Student: The target is the plasmid maintenance system killer protein from Enterobacteriaceae: MIKSFKSKKLKQFSKGDTSKVAQAHKKKIEIILNALDTATSILDLDLPGLDLHSYAEFTPVRWSLKVSANYRIFFEWDGANVNNVDYDDPH

The starting nanobody, numbered sequentially along its chain, is: QVQLQESGGGSVQAGGSLRLSCVASGSISSMLEVDWYRQAPGKQRELVAGIKLRGTTFYGDFVKGRFTISRDNAKNTVYLQMDSLKPEDTAVYYCAALVIVPGGKVKQYWGHGTQVTVSS

The predicted pose of the binder on its target:
Amino acid sequence: MIKSFKSKKLKQFSKGDTSKVAQAHKKKIEIILNALDTATSILDLDLPGLDLHSYAEFTPVRWSLKVSANYRIFFEWDGANVNNVDYDDPH
Amino acid sequence: QVQLQESGGGSVQAGGSLRLSCVASGSISSMLEVDWYRQAPGKQRELVAGIKLRGTTFYGDFVKGRFTISRDNAKNTVYLQMDSLKPEDTAVYYCAALVIVPGGKVKQYWGHGTQVTVSS
């Protein structure tokens, strides 16, 4: 379950206001946010096409899932829930 | 309460081979990714190889096919087969693992390192 957002755009998206994100990304963002909200283990996020990636240099470990070539959704996993969901272009 | 222990280091002549092992012990549900790093005196730590839970592997550019990483999930063990060793491979080799611990959290652990010395 998603417990918090860092991204205002994604928080608004989760409430039904998708106007702050590019049209081309809306379907993928919806899929990712639903996966994040329903996950009961970090392994549930290791899905084909989402490219689950870890950033172990952060405390707690930071994770990401691929939206597009240029955009990823970032989050933290606390053992049961997803926190600090963020939206960024790693470029 | 997770510990990683490297073994298999030592001294060999150039062109020789070594097999490193990293054994994980303690309260472990699963190892998501295990990586080997190395560090020579005065240099930054660099990635040698990594292996993900589903078996995808990756290597540092300097490896050039000389090393092979593998894992045995039943033994919580990861191996690094190092062939065609060069003096430039002389370093302390560390394993690092991302581990699911009881309660479902993910943590990174590091081993203490094993010395590899390659003589001309």

Tutor: All structures and outcomes here are computed predictions, untested by experiment.

Student: What does p.Arg54Pro + p.Gly104Leu do to the nanobody?

Tutor: It is predicted to be very damaging. Arg54 in CDR2 forms a salt bridge with target Asp46, and Gly104 in CDR3 makes a backbone hydrogen bond to target Trp77. The variant has no reliable placement on the target. Proline removes the charge and leucine adds bulk, but their effects can't be separated.

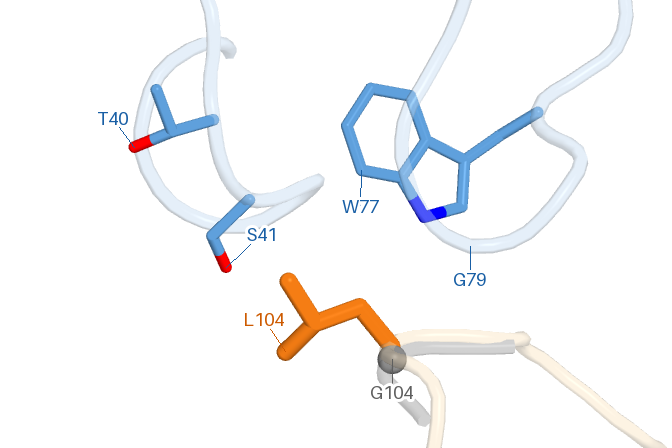
The p.Gly104Leu swap, overlaid on the earlier pose near target Thr40, Trp77 and Gly79, with the old side chain gray, the new one orange and target residues blue. Throughout, dashed lines are the polar contacts of just the one model drawn; the description keeps to bonds found in a majority of the models.

Student: And p.Leu53Asp + p.Gly104Arg?

Tutor: Expect a much weaker binder. Leu53 in CDR2 rests against target Leu43, a greasy partner ill suited to aspartate, while arginine brings bulk and charge to position 104. Either might explain why no convincing complex emerges.

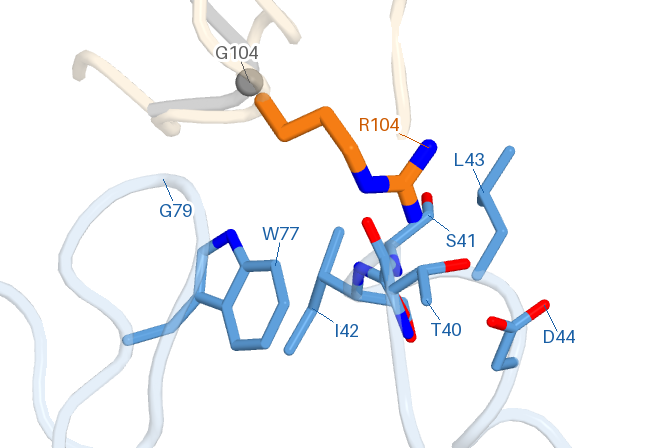
The p.Gly104Arg swap, overlaid on the earlier pose near target Thr40, Asp44 and Trp77.

Student: How does p.Ile100Thr fare?

Tutor: The modelled interface deteriorates. Ile100 in CDR3 packs against Ile42 and Leu43 on a target helix. Smaller, more polar threonine only grazes Ile42, so the cost is probably lost hydrophobic packing.

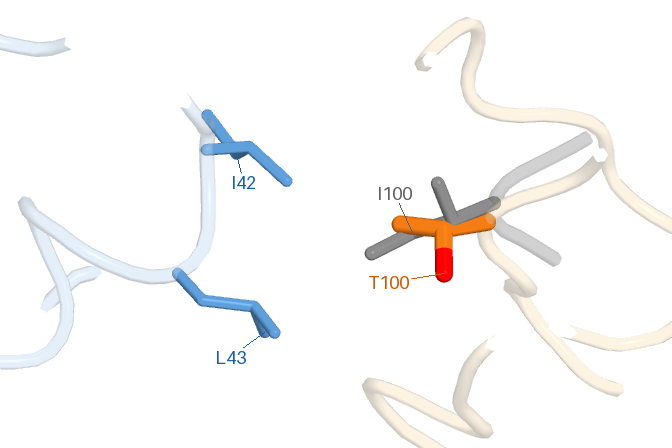
The p.Ile100Thr swap beside target Ile42 and Leu43.

Student: What about p.Lys52Asn?

Tutor: That is expected to hurt badly, leaving the binding mode unresolved. Lys52 in CDR2 only brushes target Leu52, which hardly explains such a loss. Its reach or positive charge may matter.

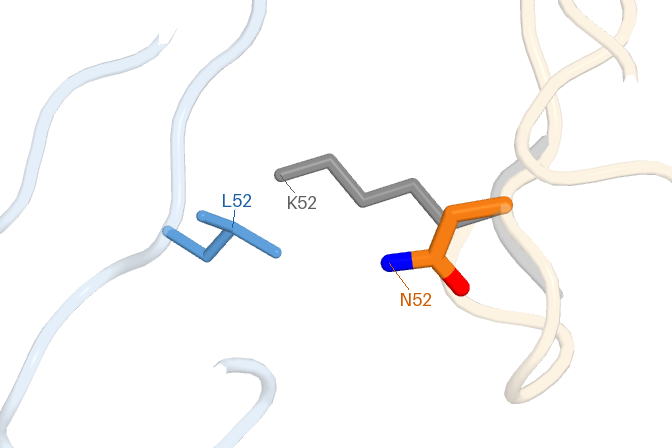
The p.Lys52Asn swap, overlaid on the earlier pose beside target Leu52.

Student: What happens with p.Arg54Lys + p.Leu98Tyr?

Tutor: The modelled interface deteriorates sharply, with no dependable pose. Lysine keeps the charge that pairs with target Asp46, though not arginine's shape. Leu98 in CDR3 lightly touches target Ser54, Ala56 and Val61, where tyrosine might not fit. Either swap could be responsible.

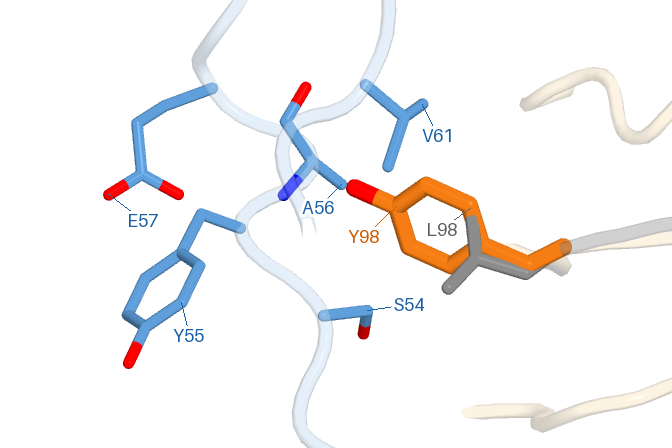
The p.Leu98Tyr swap, overlaid on the earlier pose near target Ser54, Ala56 and Val61.

Student: And p.Leu98Trp alone?

Tutor: It too is predicted to be highly damaging, and the nanobody finds no clear position. Leucine's loose contact with the target evidently need not mean there is room for a large ring.

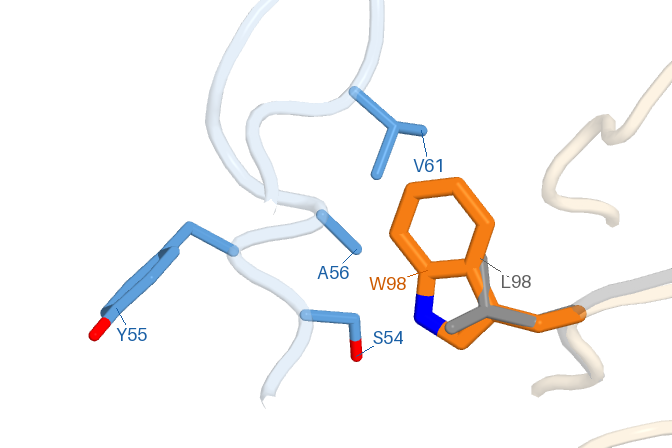
The p.Leu98Trp swap, overlaid on the earlier pose near target Ser54, Tyr55, Ala56 and Val61.

Student: What does p.Ile100Pro do?

Tutor: A far weaker binder is expected, with no trustworthy pose. Proline is nonpolar, but it probably cannot reach target Ile42 and Leu43 as isoleucine does, and it may distort CDR3.

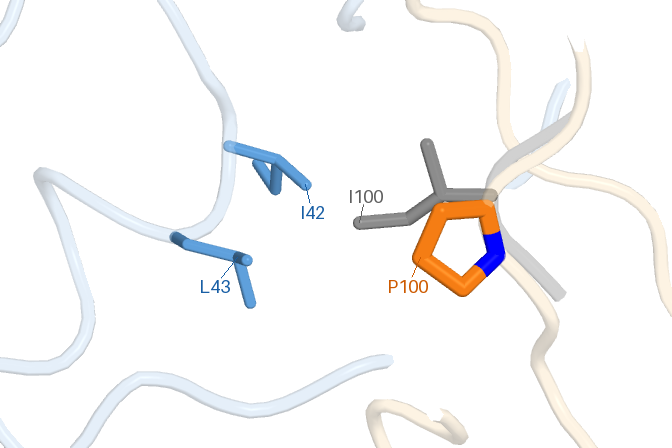
The p.Ile100Pro swap beside target Ile42 and Leu43.

Student: And p.Ile100Asp?

Tutor: This is also expected to hurt greatly, and the docking becomes uncertain. Burying a charge against target Ile42 and Leu43 would be costly. All the replacements here suggest a need for a substantial hydrophobic side chain.

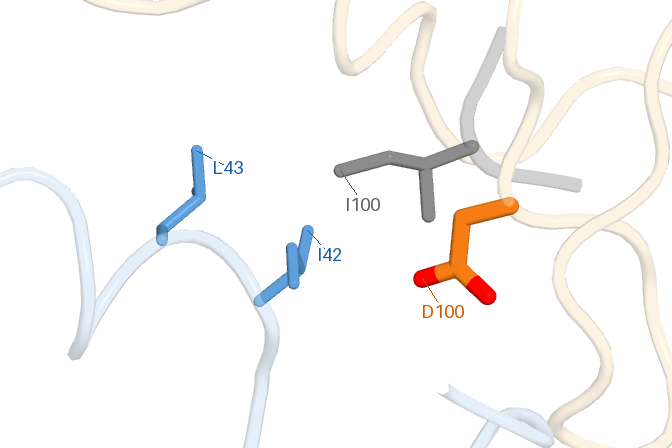
The p.Ile100Asp swap beside target Ile42 and Leu43.

Student: How about p.Leu98Phe?

Tutor: The prediction is severe damage, again without a credible complex. Phenylalanine is hydrophobic like leucine, so shape is the likelier problem: aromatic rings seem to fit poorly near target Ser54, Ala56 and Val61.

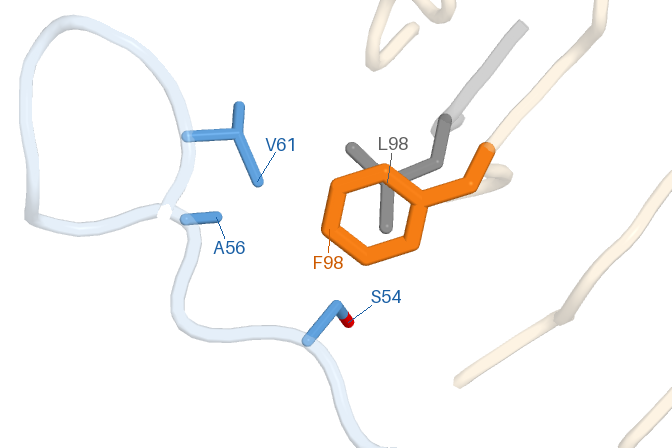
The p.Leu98Phe swap near target Ser54, Ala56 and Val61.

Student: What comes of p.Glu33Asp + p.Leu53Asp?

Tutor: The pair is expected to hurt, and its placement is uncertain. Glu33 in CDR1 just reaches target Ser54, and aspartate is shorter. Position 53 again trades a hydrophobic partner for target Leu43 for a charge. That swap is suspect, but neither is tested alone.

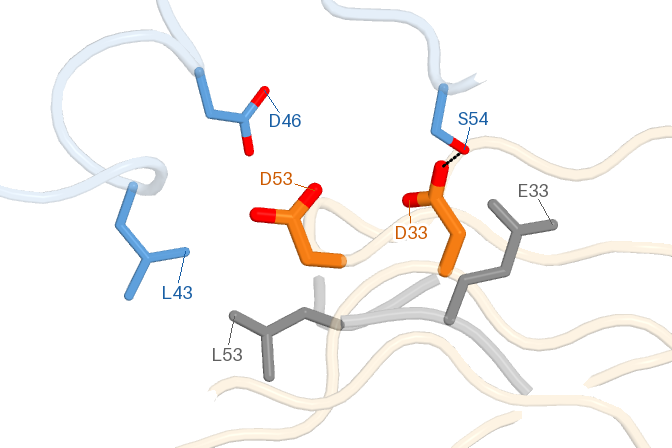
The p.Glu33Asp and p.Leu53Asp swaps near target Leu43, Asp46 and Ser54.

Student: And p.Leu32Tyr?

Tutor: It is predicted to be advantageous, and replaces the start as the best design so far. Leu32 in CDR1 packs against target Ile42, Leu43 and Trp63. Tyrosine keeps Trp63 and exchanges the helix contacts for target Asp46 and Leu52. Its broad ring may cover this surface better.

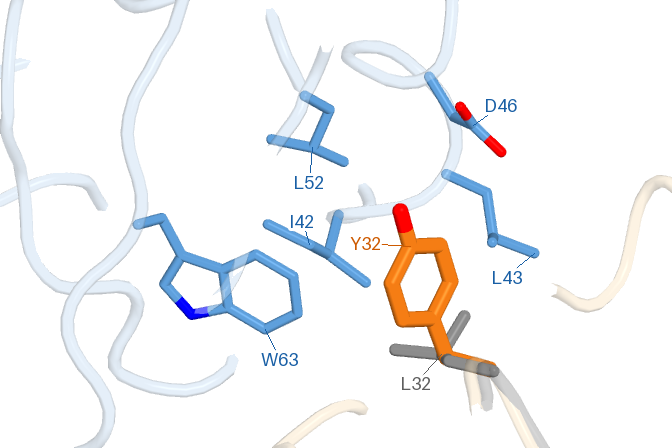
The p.Leu32Tyr swap among target Ile42, Leu43, Asp46, Leu52 and Trp63.

Student: Starting from there, what about p.Gly104Ala + p.Lys105Gly?

Tutor: The modelled interface deteriorates drastically, leaving no settled pose. Gly104 bonds to target Trp77 through the backbone, and its CDR3 neighbour Lys105 lies against target Asp78. Removing a positive side chain beside that acid could hurt, as could changing the loop's flexibility.

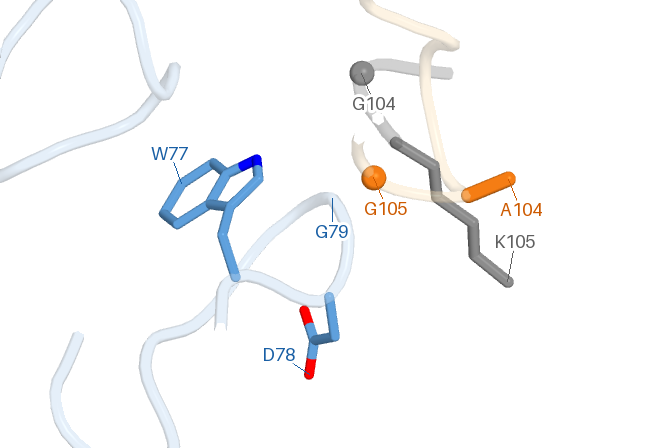
The p.Gly104Ala and p.Lys105Gly swaps near target Trp77, Asp78 and Gly79.

Student: What does p.Tyr32Phe do?

Tutor: It is predicted to be tolerated, with essentially no change, so Tyr32 stays. Phenylalanine retains target Leu52 and Trp63 and meets Leu43 in place of Asp46. This suggests that the ring matters more than the hydroxyl.

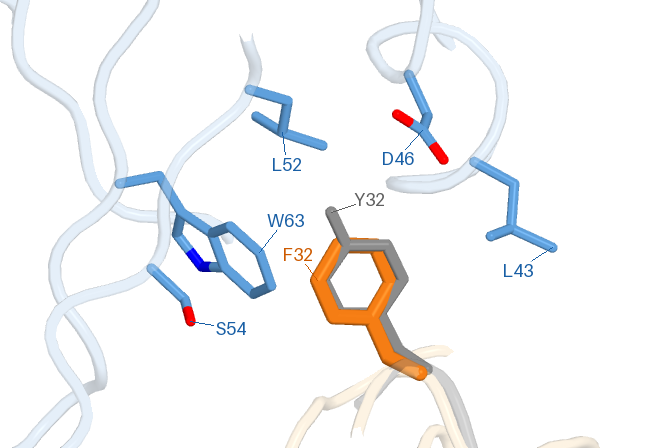
The p.Tyr32Phe swap among target Leu43, Asp46, Leu52 and Trp63.

Student: And p.Lys52Asp?

Tutor: That is expected to be a much weaker binder, with no reliable docking. In the best design so far, Lys52 donates a hydrogen bond to the backbone of target Leu52, which aspartate cannot do. Since asparagine also fares badly, length and positive charge probably both count.

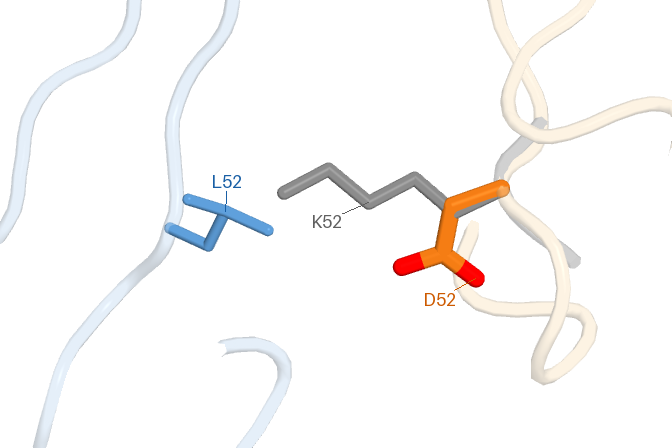
The p.Lys52Asp swap, overlaid on the earlier pose beside target Leu52.

Student: How does p.Tyr32Leu + p.Val106Gly turn out?

Tutor: It is predicted to be very damaging, and the pose is no longer clear. Position 32 loses its ring, while glycine removes the CDR3 side chain that packs against target Ile42 and Trp63. The starting design does dock with Leu32, so losing Val106 probably contributes.

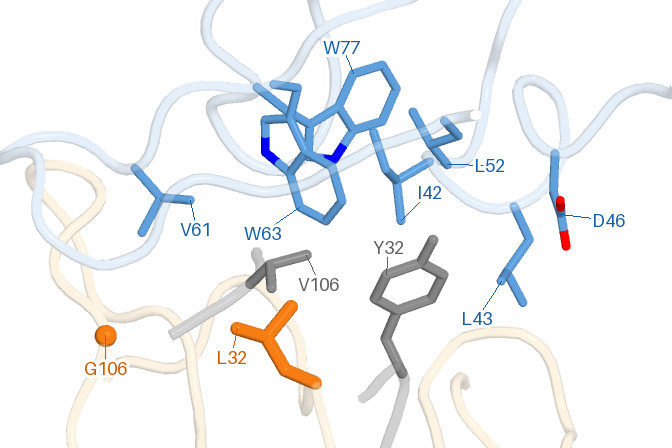
The p.Tyr32Leu and p.Val106Gly swaps near target Ile42, Asp46, Leu52 and Trp63.

Student: What about p.Gly104Asn?

Tutor: The modelled interface improves, making this the best design so far. Asn104 keeps the backbone bond to target Trp77, adds a hydrogen bond to the backbone of target Thr40 and nestles against target Gly79. A small polar group seems to suit these loops, so glycine is not essential.

Elsewhere, nanobody Tyr32 gains a hydrogen bond to target Asp46, and framework Tyr37 packs against target Ala56 and bonds to its backbone. In exchange, Tyr32 leaves target Leu52, Leu53 leaves target Leu43, and Arg54 loses a bond to the backbone of target Asp46. The gain may therefore reflect more than the local change.

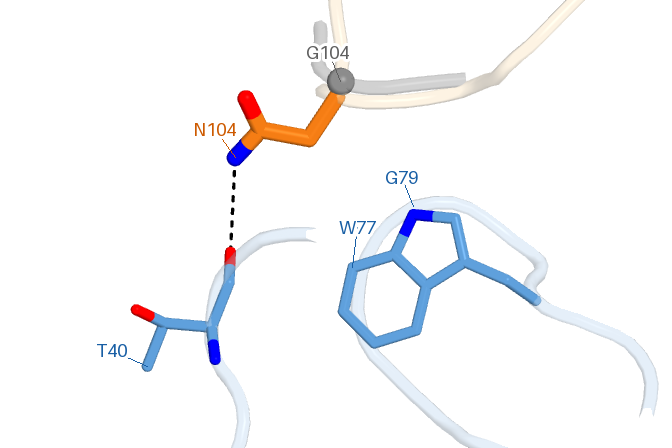
The p.Gly104Asn swap near target Thr40, Trp77 and Gly79.

Student: And adding p.Phe58Arg + p.Gln108Val?

Tutor: A stronger binder is expected, and both swaps are kept. In CDR2, Arg58 preserves phenylalanine's packing against target His53 and adds hydrogen bonds to target Ser54, including its backbone. In CDR3, Gln108 had bonded to target Thr59 and the backbones of target Ala56 and Phe58, and touched target Val61. Valine simply packs against Ala56. Nanobody Leu98 also gains contact with target Trp63. The new bonds and packing may outweigh those lost, but neither swap can be credited alone.

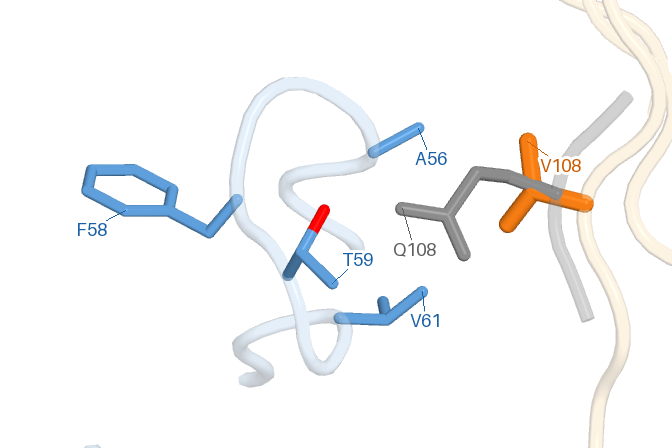
The p.Gln108Val swap near target Ala56, Phe58, Thr59 and Val61.

Student: Which design is best overall?

Tutor: That one, carrying p.Leu32Tyr + p.Phe58Arg + p.Gly104Asn + p.Gln108Val. It is predicted to be far better than the start, with a confidently modelled interface: QVQLQESGGGSVQAGGSLRLSCVASGSISSMYEVDWYRQAPGKQRELVAGIKLRGTTRYGDFVKGRFTISRDNAKNTVYLQMDSLKPEDTAVYYCAALVIVPGNKVKVYWGHGTQVTVSS

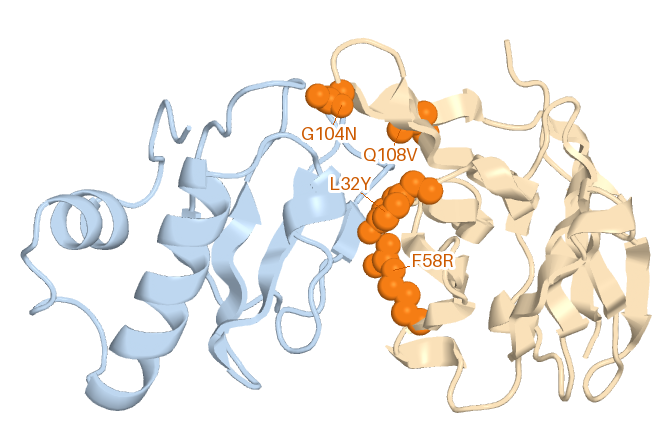
The whole final complex, with the target pale blue, the nanobody pale orange and side chains that differ from the start as orange spheres.

Student: So what does this target want from a binder?

Tutor: The predictions favor hydrophobic cover for target Ile42, Leu43 and Trp63, supplied by an aromatic ring at nanobody position 32, isoleucine at 100, valine at 106 and leucine at 98.

Around that patch they favor polar partners. In the final model, nanobody Lys52 forms a salt bridge with target Asp46 and bonds to the backbone of target Leu52. Nanobody Glu33 and Arg58 bond to target Ser54, and Asn104 links to target Thr40 and Trp77. Nanobody Val108 and framework Tyr37 and Trp110 rest against target Ala56, with Tyr37 also bonding to target Glu57.

They disfavor aromatic rings at nanobody position 98, short replacements for Lys52, and polar residues or proline at 100. Aspartate at 53, glycine at 105 or 106, and replacing Arg54 also look risky, though that evidence comes only from paired swaps.